The target is a flagellar operon protein from Oceanobacillus.

Target sequence: MVRPIQPIVPPISQEQHIQKAAPKKGAISFRDILQNQQELTISKHAAERMQERNIQLSNQEWQSIQEKVKEAKQKGVKDALVVIDGNAMVVSVKNNTVITALNQSEADKKVFTNIDGTILL

Starting minibinder sequence: SSEFFDPELTKEEVEDAMKILRPLVEGAGPELVQKYQQLKQKFRNAGDDIDPDEFMDELEELLEEVLRR

Co-folded model of the target and the binder:
């Protein structure tokens, strides 16, 4: 069994690497922890394909994707195709991970009737 | 930001992508179903020798064909 390697993870727990990016408040992380526990991970593969394919998501788009993936997870969706601004993202909802991203300018024109979870933004 | 794109793609995540792709392929016609089945068998035969990035690129090519149709 192989886990993804997280380069900034201390030996104690994974949630603390997120808190290091957070500011110096004594309750530094309660809002940040809530967001980070729900935050999608972008695989290295997906990140490289986004760069190669010039796929850029605004912070607002990213937040919308995260909220919709959270809703999908609560409804029992395990896997999703997210269509946003003419791009498609393949997401493992159960693993909270973006697996890859593609340019797909015609994705808005297709009906995806056989998918467990299509997220259209 | 881009500097937080870190974990390597895993075999499990490739399997998840194949599950996402399956219903899309089934809606796109028998030629694409056959390509999907060939990729699935290739994935199964490779076992732990699979290169997840290379295999995912093959799935992406298939997905692009599906979305184009």
């Amino acid at each position: 069994m192989v886990r993804p390697i997280q380069p900034i993870v201390p030996p104690i727990s994974q949630e603390q690497h997120i808190q290091k990016a957070a500011p110096k408040k004594g309750a530094i992380s309660f809002r940040d922890i809530l967001q980070n526990q729900q935050e999608l991970t972008i695989s290295k593969h997906a990140a490289e394909r986004m760069q190669e394919r010039n796929i850029q998501l605004s912070n607002q788009e990213w937040q919308s994707i995260q909220e919709k993936v959270k809703e999908a997870k609560q409804k029992g969706v395990k896997d999703a195709l997210v269509v946003i601004d003419g791009n498609a993202m393949v997401v493992s909802v159960k693993n909270n991970t973006v697996i890859t991203a593609l340019n797909q300018s015609e994705a808005d024109k297709k009906v995806f009737t056989n998918i467990d979870g299509t997220i259209l933004l | 930001s881009s500097e937080f794109f870190d974990p390597e793609l895993t075999k499990e995540e490739v399997e998840d992508a194949m599950k996402i792709l399956r219903p899309l392929v089934e809606g796109a016609g028998p030629e694409l179903v056959q390509k999907y089945q060939q990729l699935k068998q290739k994935f199964r035969n490779a076992g732990d020798d699979i290169d997840p990035d290379e295999f995912m690129d093959e799935l992406e090519e298939l997905l692009e064909e599906v979305l184009r149709r």

All structures and outcomes here are computed rather than measured, so every statement about binding is a prediction drawn from a modelled interface.

The first variant, L24Q, is predicted to be tolerated. Leu24, in the binder's first helix, lies against the target's Phe112 and Ile115; glutamine keeps Ile115 and exchanges Phe112 for Leu81. Its methylene groups can still cover some nonpolar surface, which may explain why a polar residue serves about as well. The starting design remains the best design so far.

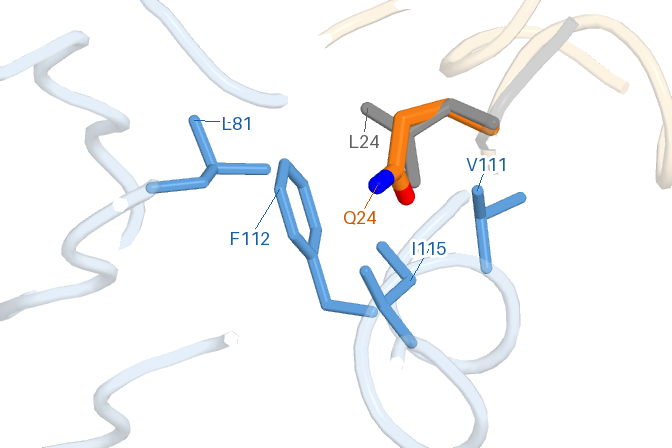
L24Q beside the target's Leu81, Val111, Phe112 and Ile115, with the old side chain in gray, the new one in orange and target residues in blue. These views use one predicted model apiece and draw its polar contacts as dashes; a bond that most other predictions lack is treated as absent in the text.

L63E is disfavored by the calculation. Leu63, in the binder's third helix, rests against the target's Leu102, which glutamate hardly reaches. Replacing a hydrophobic partner with a carboxylate that prefers water is the likely cost. Elsewhere, binder Leu24 gains contact with target Val111, but binder Asp53 loses its hydrogen bond to His45 and binder Leu67 leaves Gln104. Leu63 is retained.

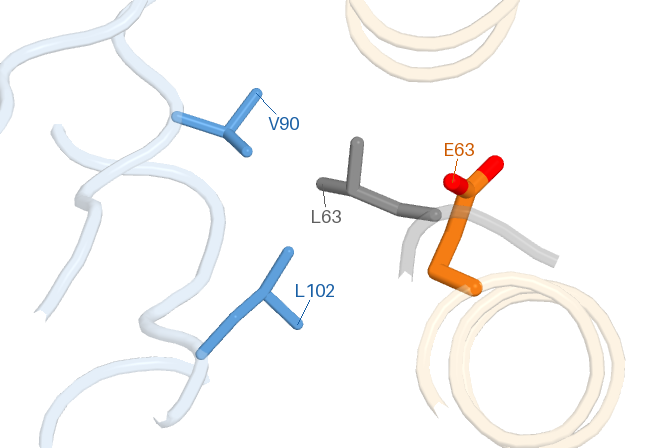
L63E with the target's Val90 and Leu102.

The calculation is indifferent to L24Y. Like glutamine, tyrosine meets the target's Leu81 and Ile115 in place of Phe112 and Ile115, and it adds a hydrogen bond to Thr118. Binder Glu13 also gains a hydrogen bond to target Asn95, while binder Asp16 loses one to Ser92. Position 24 appears permissive, and the leucine stays.

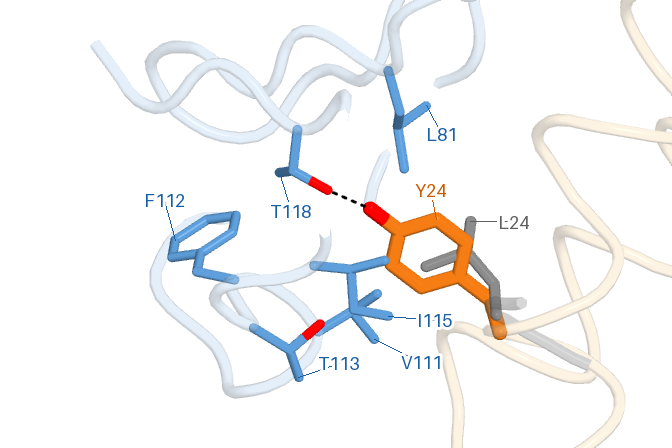
L24Y among the target's Leu81, Val111, Phe112, Thr113, Ile115 and Thr118.

D16N is predicted to be severely damaging. Asp16, in the binder's first helix, forms a salt bridge with the target's Lys94 and a hydrogen bond with Ser92, although it sits near the like-charged Asp79. Asparagine removes that repulsion but gives up both polar interactions and simply leans on Asp79. One possible reading is that it leaves a polar group in the interface without suitable partners. It is not adopted.

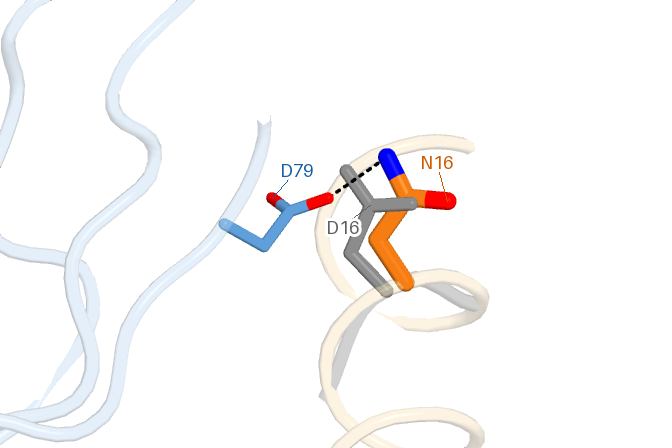
D16N near the target's Asp79, with the old binder laid onto the new pose.

E12D is predicted to be neutral. Glu12, in the binder's first helix, only grazes the target's Lys94 and Asn95, whereas the shorter aspartate forms a salt bridge with Lys94. Binder Glu13 again gains a hydrogen bond to Asn95. Exposed polar pairs often yield little because they compete with water, which may apply here, and the starting sequence stands.

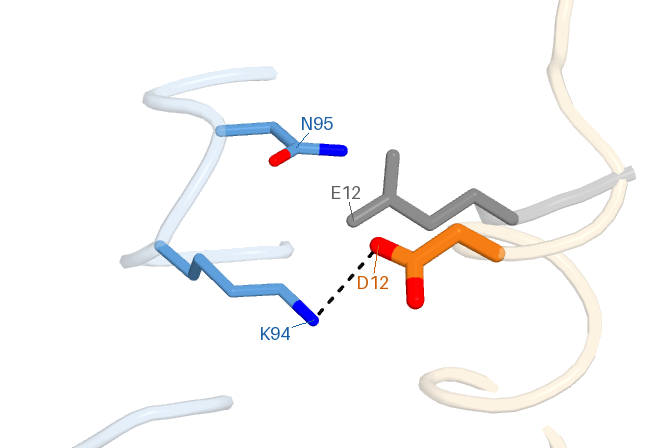
E12D with the target's Lys94 and Asn95.

The calculation strongly disfavors D53Y+L67F, both in the binder's third helix. Tyrosine loses the hydrogen bond that Asp53 makes to the target's His45. Phenylalanine keeps the contacts of Leu67 with target Gln104 and Phe112 and adds Ala88 and Asn103. Meanwhile binder Pro7 loses its contact with Ser43 and its backbone hydrogen bond to Lys44, and binder Leu9 leaves Ile99. The added bulk may shift the binder, but neither mutation can be blamed individually, and both are dropped.

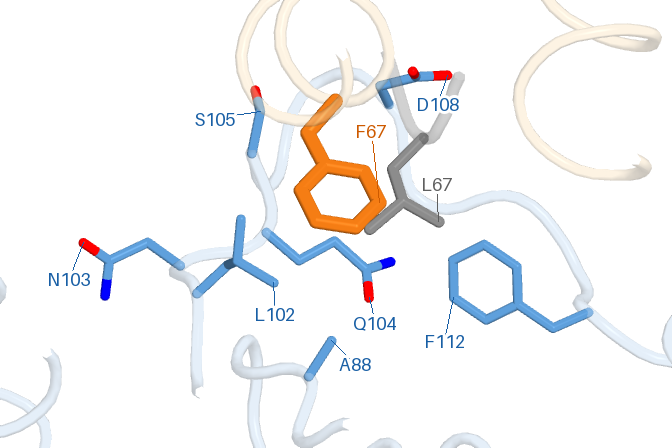
L67F among the target's Ala88, Leu102, Asn103, Gln104, Ser105, Asp108 and Phe112.

A17F+D53K is predicted to be tolerated. In the binder's first helix, Ala17 touches the target's Ile99, while phenylalanine reaches Val90 and Thr100 instead. Lys53 gives up the hydrogen bond to target His45 and only brushes Glu48 and Arg49. Binder Pro7 also loses its hold on Thr41, Ser43 and Lys44. Either the new aromatic packing offsets these losses or those contacts are individually dispensable. Neither mutation is kept.

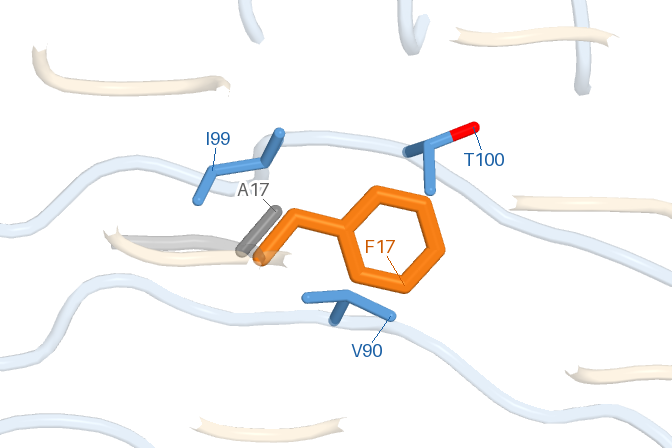
A17F with the target's Val90, Ile99 and Thr100.

D6G is favored by the calculation. Asp6, in the binder's N-terminal loop, makes only glancing contact with the target's Ile42 and Lys44, and glycine adds merely a light touch on Ser43. Binder Ile20 even loses contact with target Ala80, so the contacts do not explain the gain. Glycine's backbone freedom may help the loop settle against the target. This variant becomes the best design so far.

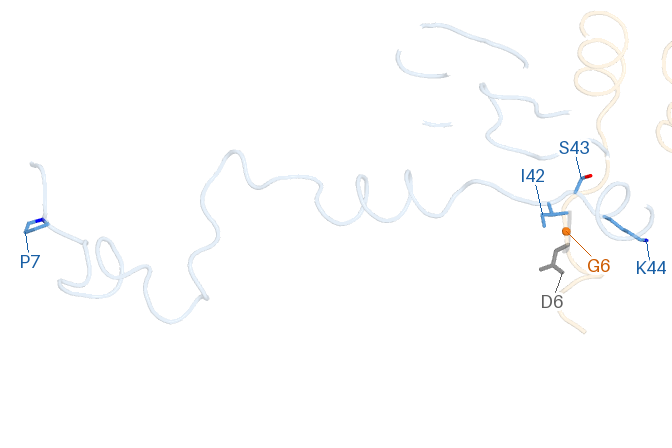
D6G near the target's Pro7, Ile42, Ser43 and Lys44.

L9Y+L67H is predicted to be highly damaging. In the best design so far, Leu9 of the binder's loop nestles against the target's His45 and Ile99, and Leu67 lies against Gln104. With both replaced, the binder cannot be placed reliably, so no new contacts can be described. Larger, more polar rings may fit poorly at either site, and both leucines are retained.

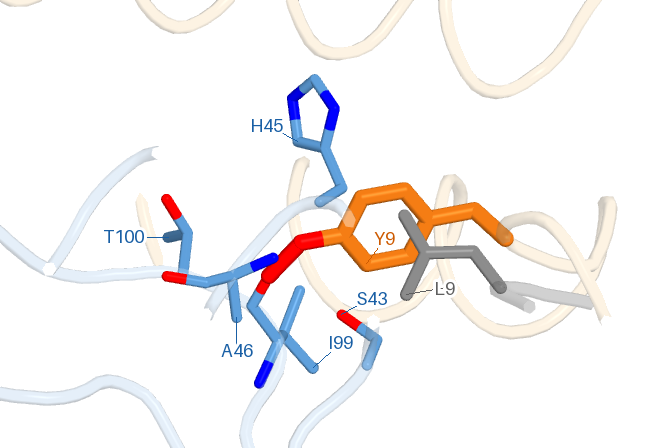
L9Y with the target's Ser43, His45, Ala46, Ile99 and Thr100.

M56H, too, is strongly disfavored by the calculation. Met56, in the binder's third helix, fits against the target's His45 and Thr100, and with histidine the model finds no dependable arrangement of the complex. This single mutation identifies position 56 as sensitive. A flexible, nonpolar methionine can probably mould itself to this surface as a rigid, polar imidazole cannot, and it stays.

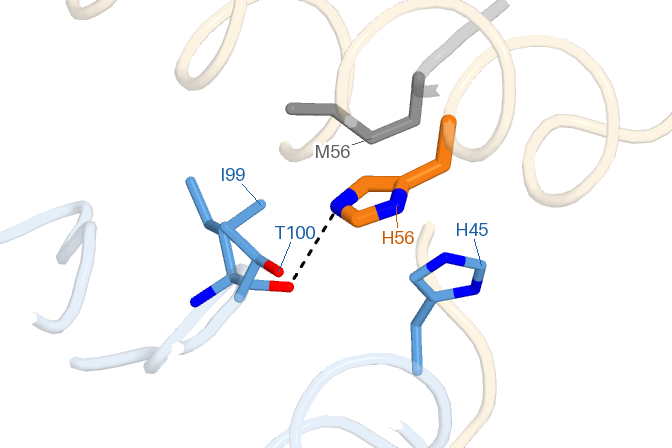
M56H with the target's His45, Ile99 and Thr100.

The calculation disfavors G6V. Valine makes real contact with the target's Lys44, which the binder's glycine only skims, and binder Ile20 regains target Ala80. Extra contact is therefore no guarantee of a better prediction. Since glycine outperforms both aspartate and the β-branched valine, backbone freedom or small size seems to matter most in this loop, and Gly6 is kept.

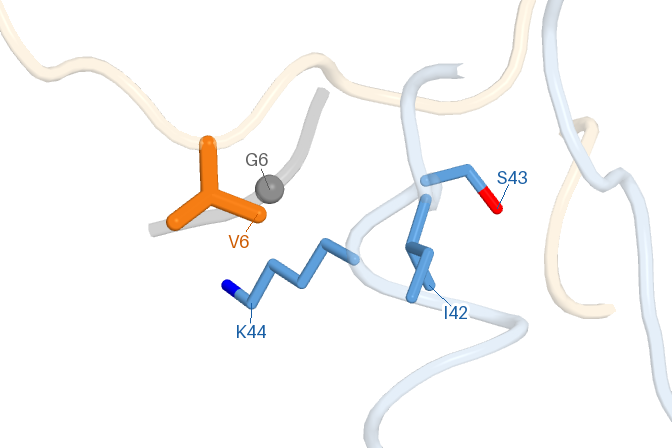
G6V beside the target's Ile42, Ser43 and Lys44.

D53N+E64M, in the binder's third helix, is predicted to make little difference. Asparagine preserves the hydrogen bond from position 53 to the target's His45, so that bond does not require a charge. Glu64 scarcely reaches target Arg53, whereas methionine settles against Leu102, and binder Ile20 again meets Ala80. The added nonpolar contact brings no net benefit in this pairing, which is not carried forward.

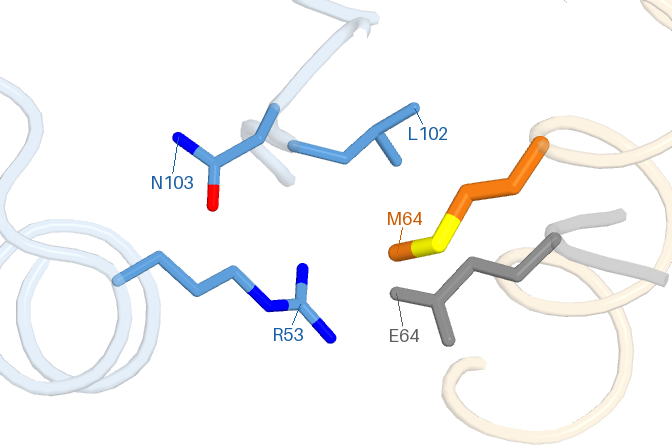
E64M with the target's Arg53, Leu102 and Asn103.

L9V+A17N is predicted to be severely damaging. Both binder residues normally touch the target's Ile99, with Leu9 also contacting His45, and the variant yields no trustworthy binding mode. Valine shortens one side chain while asparagine makes the other polar, so either or both could spoil the nonpolar cover over Ile99. The best design so far is unchanged.

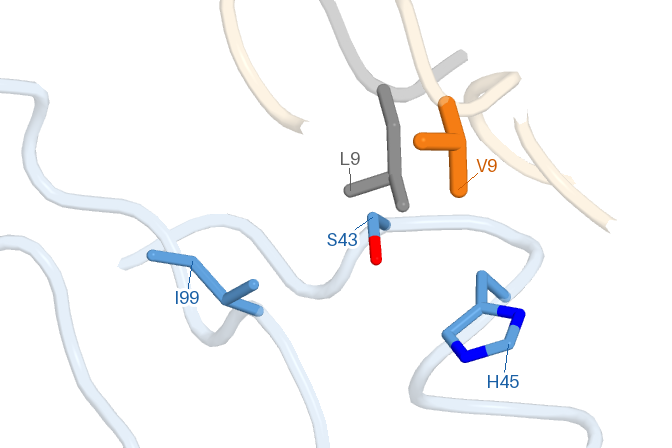
L9V with the target's Ser43, His45 and Ile99.

I20V is predicted to be advantageous. Ile20, in the binder's first helix, contacts the target's Asp79 and Val90; valine keeps both and adds Ala80 and Leu81. A side chain shorter by one carbon thus meets more of the target, perhaps because it lets the helix sit closer to these strands. The variant, carrying D6G and I20V, is now the best design so far.

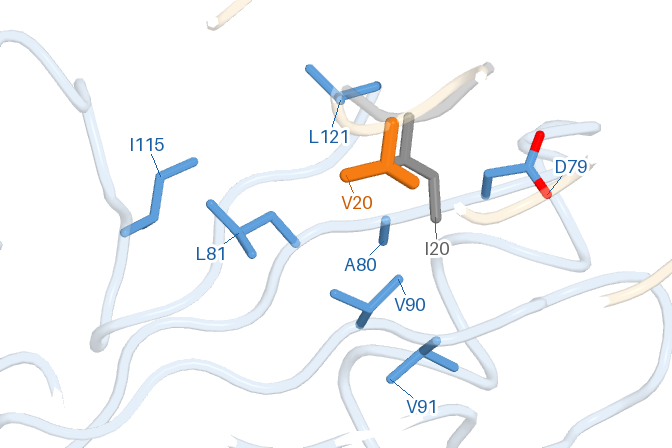
I20V among the target's Asp79, Ala80, Leu81, Val90, Val91, Ile115 and Leu121.

K19Q is tolerated, according to the calculation. Lys19, in the binder's first helix, has only marginal contact with the target's Asp79, and glutamine is similarly distant from Asp79 and Asn114. The lysine forms no salt bridge, which probably explains why its charge can be removed without consequence. Lys19 remains.

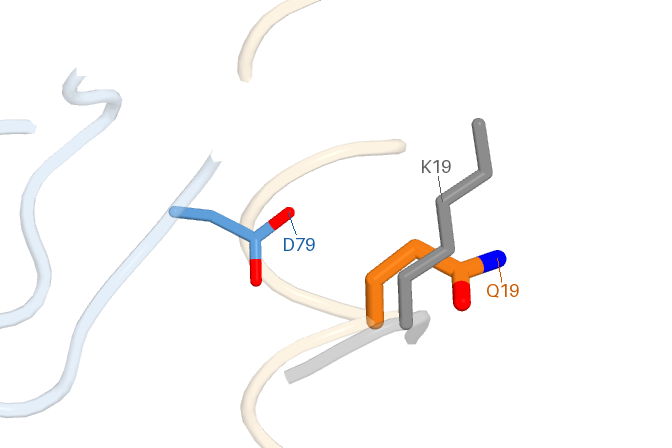
K19Q near the target's Asp79.

The calculation favors D16A+P23A, both in the binder's first helix. Ala16 surrenders the bonds to the target's Ser92 and Lys94, escapes the repulsion from Asp79, and only lightly touches Asp79 and Ile99. Pro23 has no consistent target contact at this stage, and alanine just grazes Asn114. Elsewhere, binder Leu9 gains target Ser43, binder Ala17 loses Ile99, and binder Asp53 approaches the like-charged Glu48.

Given the result for D16N, removing the charge is not sufficient. Alanine may succeed because it leaves no polar side chain to satisfy, and replacing proline may also regularize the helix. The two effects cannot be separated, and both mutations enter the best design so far.

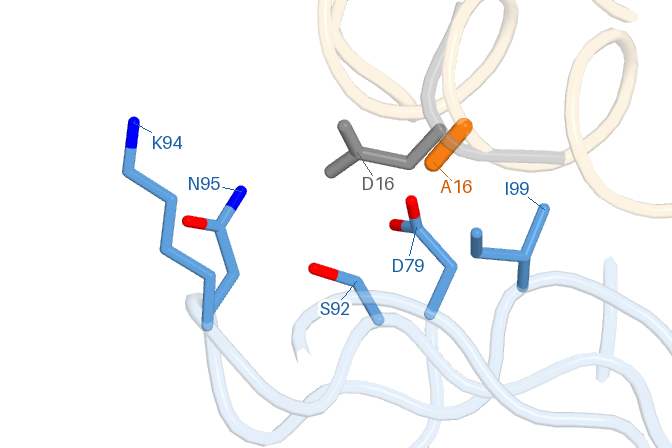
D16A with the target's Asp79, Ser92, Lys94, Asn95 and Ile99.

E61A is predicted to be neutral. Neither glutamate nor alanine at this position in the binder's third helix makes sustained contact with the target, and both suit a helix, so there is little to gain or lose. Glu61 is retained.

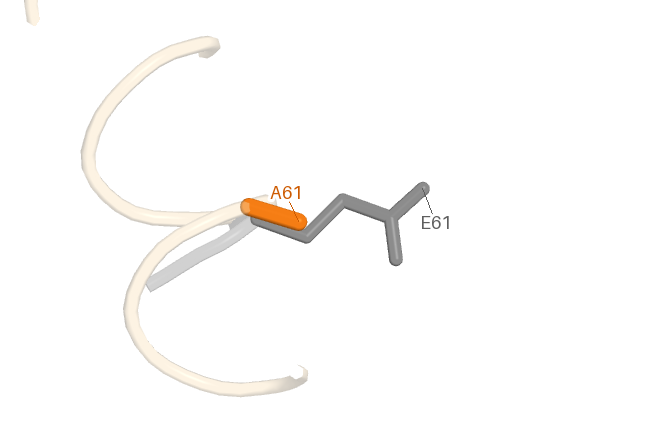
E61A, with no target residue close enough to be drawn.

The best design overall carries D6G+D16A+I20V+P23A. The calculation strongly favors it over the start and models its interface with confidence.

Final sequence: SSEFFGPELTKEEVEAAMKVLRALVEGAGPELVQKYQQLKQKFRNAGDDIDPDEFMDELEELLEEVLRR

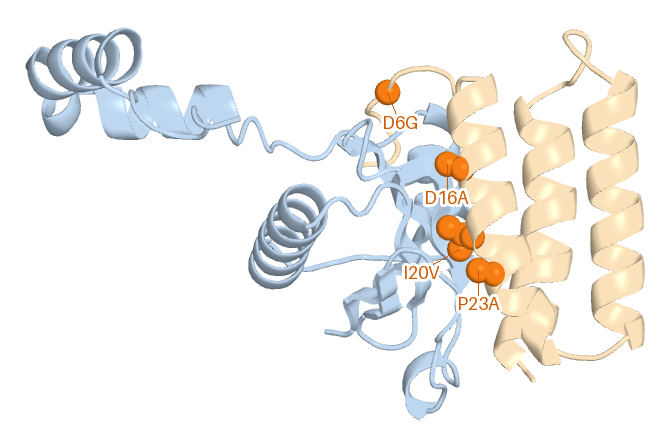
The whole final complex, with the target in pale blue, the binder in pale orange and side chains that differ from the start as orange spheres.

The predictions favor a binder that covers the target's His45, Ile99, Thr100 and Leu102 with well-fitted nonpolar side chains. The clearest cases are the flexible Met56 and the hydrophobic Leu63. Leucines at binder position 9, against His45 and Ile99, and position 67, against Gln104 and Phe112, also seem worth keeping, although they are changed only in pairs. Compact residues are preferred elsewhere: glycine at position 6, valine at 20 against target Asp79, Ala80 and Val90, and alanines at 16 and 23 taken together.

Polar contacts complete the modelled interface. Binder Glu8, Glu12, Asp57 and Glu60 pair with the target's Lys44, Lys94, Arg49 and Arg53, respectively, and Glu60 also hydrogen-bonds to His45 and Thr100. Of these, only Glu12 is varied, so the value of the others is inferred from the structure. Positions 19, 24 and 61 accept the substitutions tried, and position 53 can dispense with its negative charge.

The predictions argue against glutamate at position 63, histidine at 56, asparagine at 16, valine at 6, and the paired replacements involving Leu9 or Leu67. More generally, they reward trimming side chains for a closer fit over adding bulk or isolated polar bonds.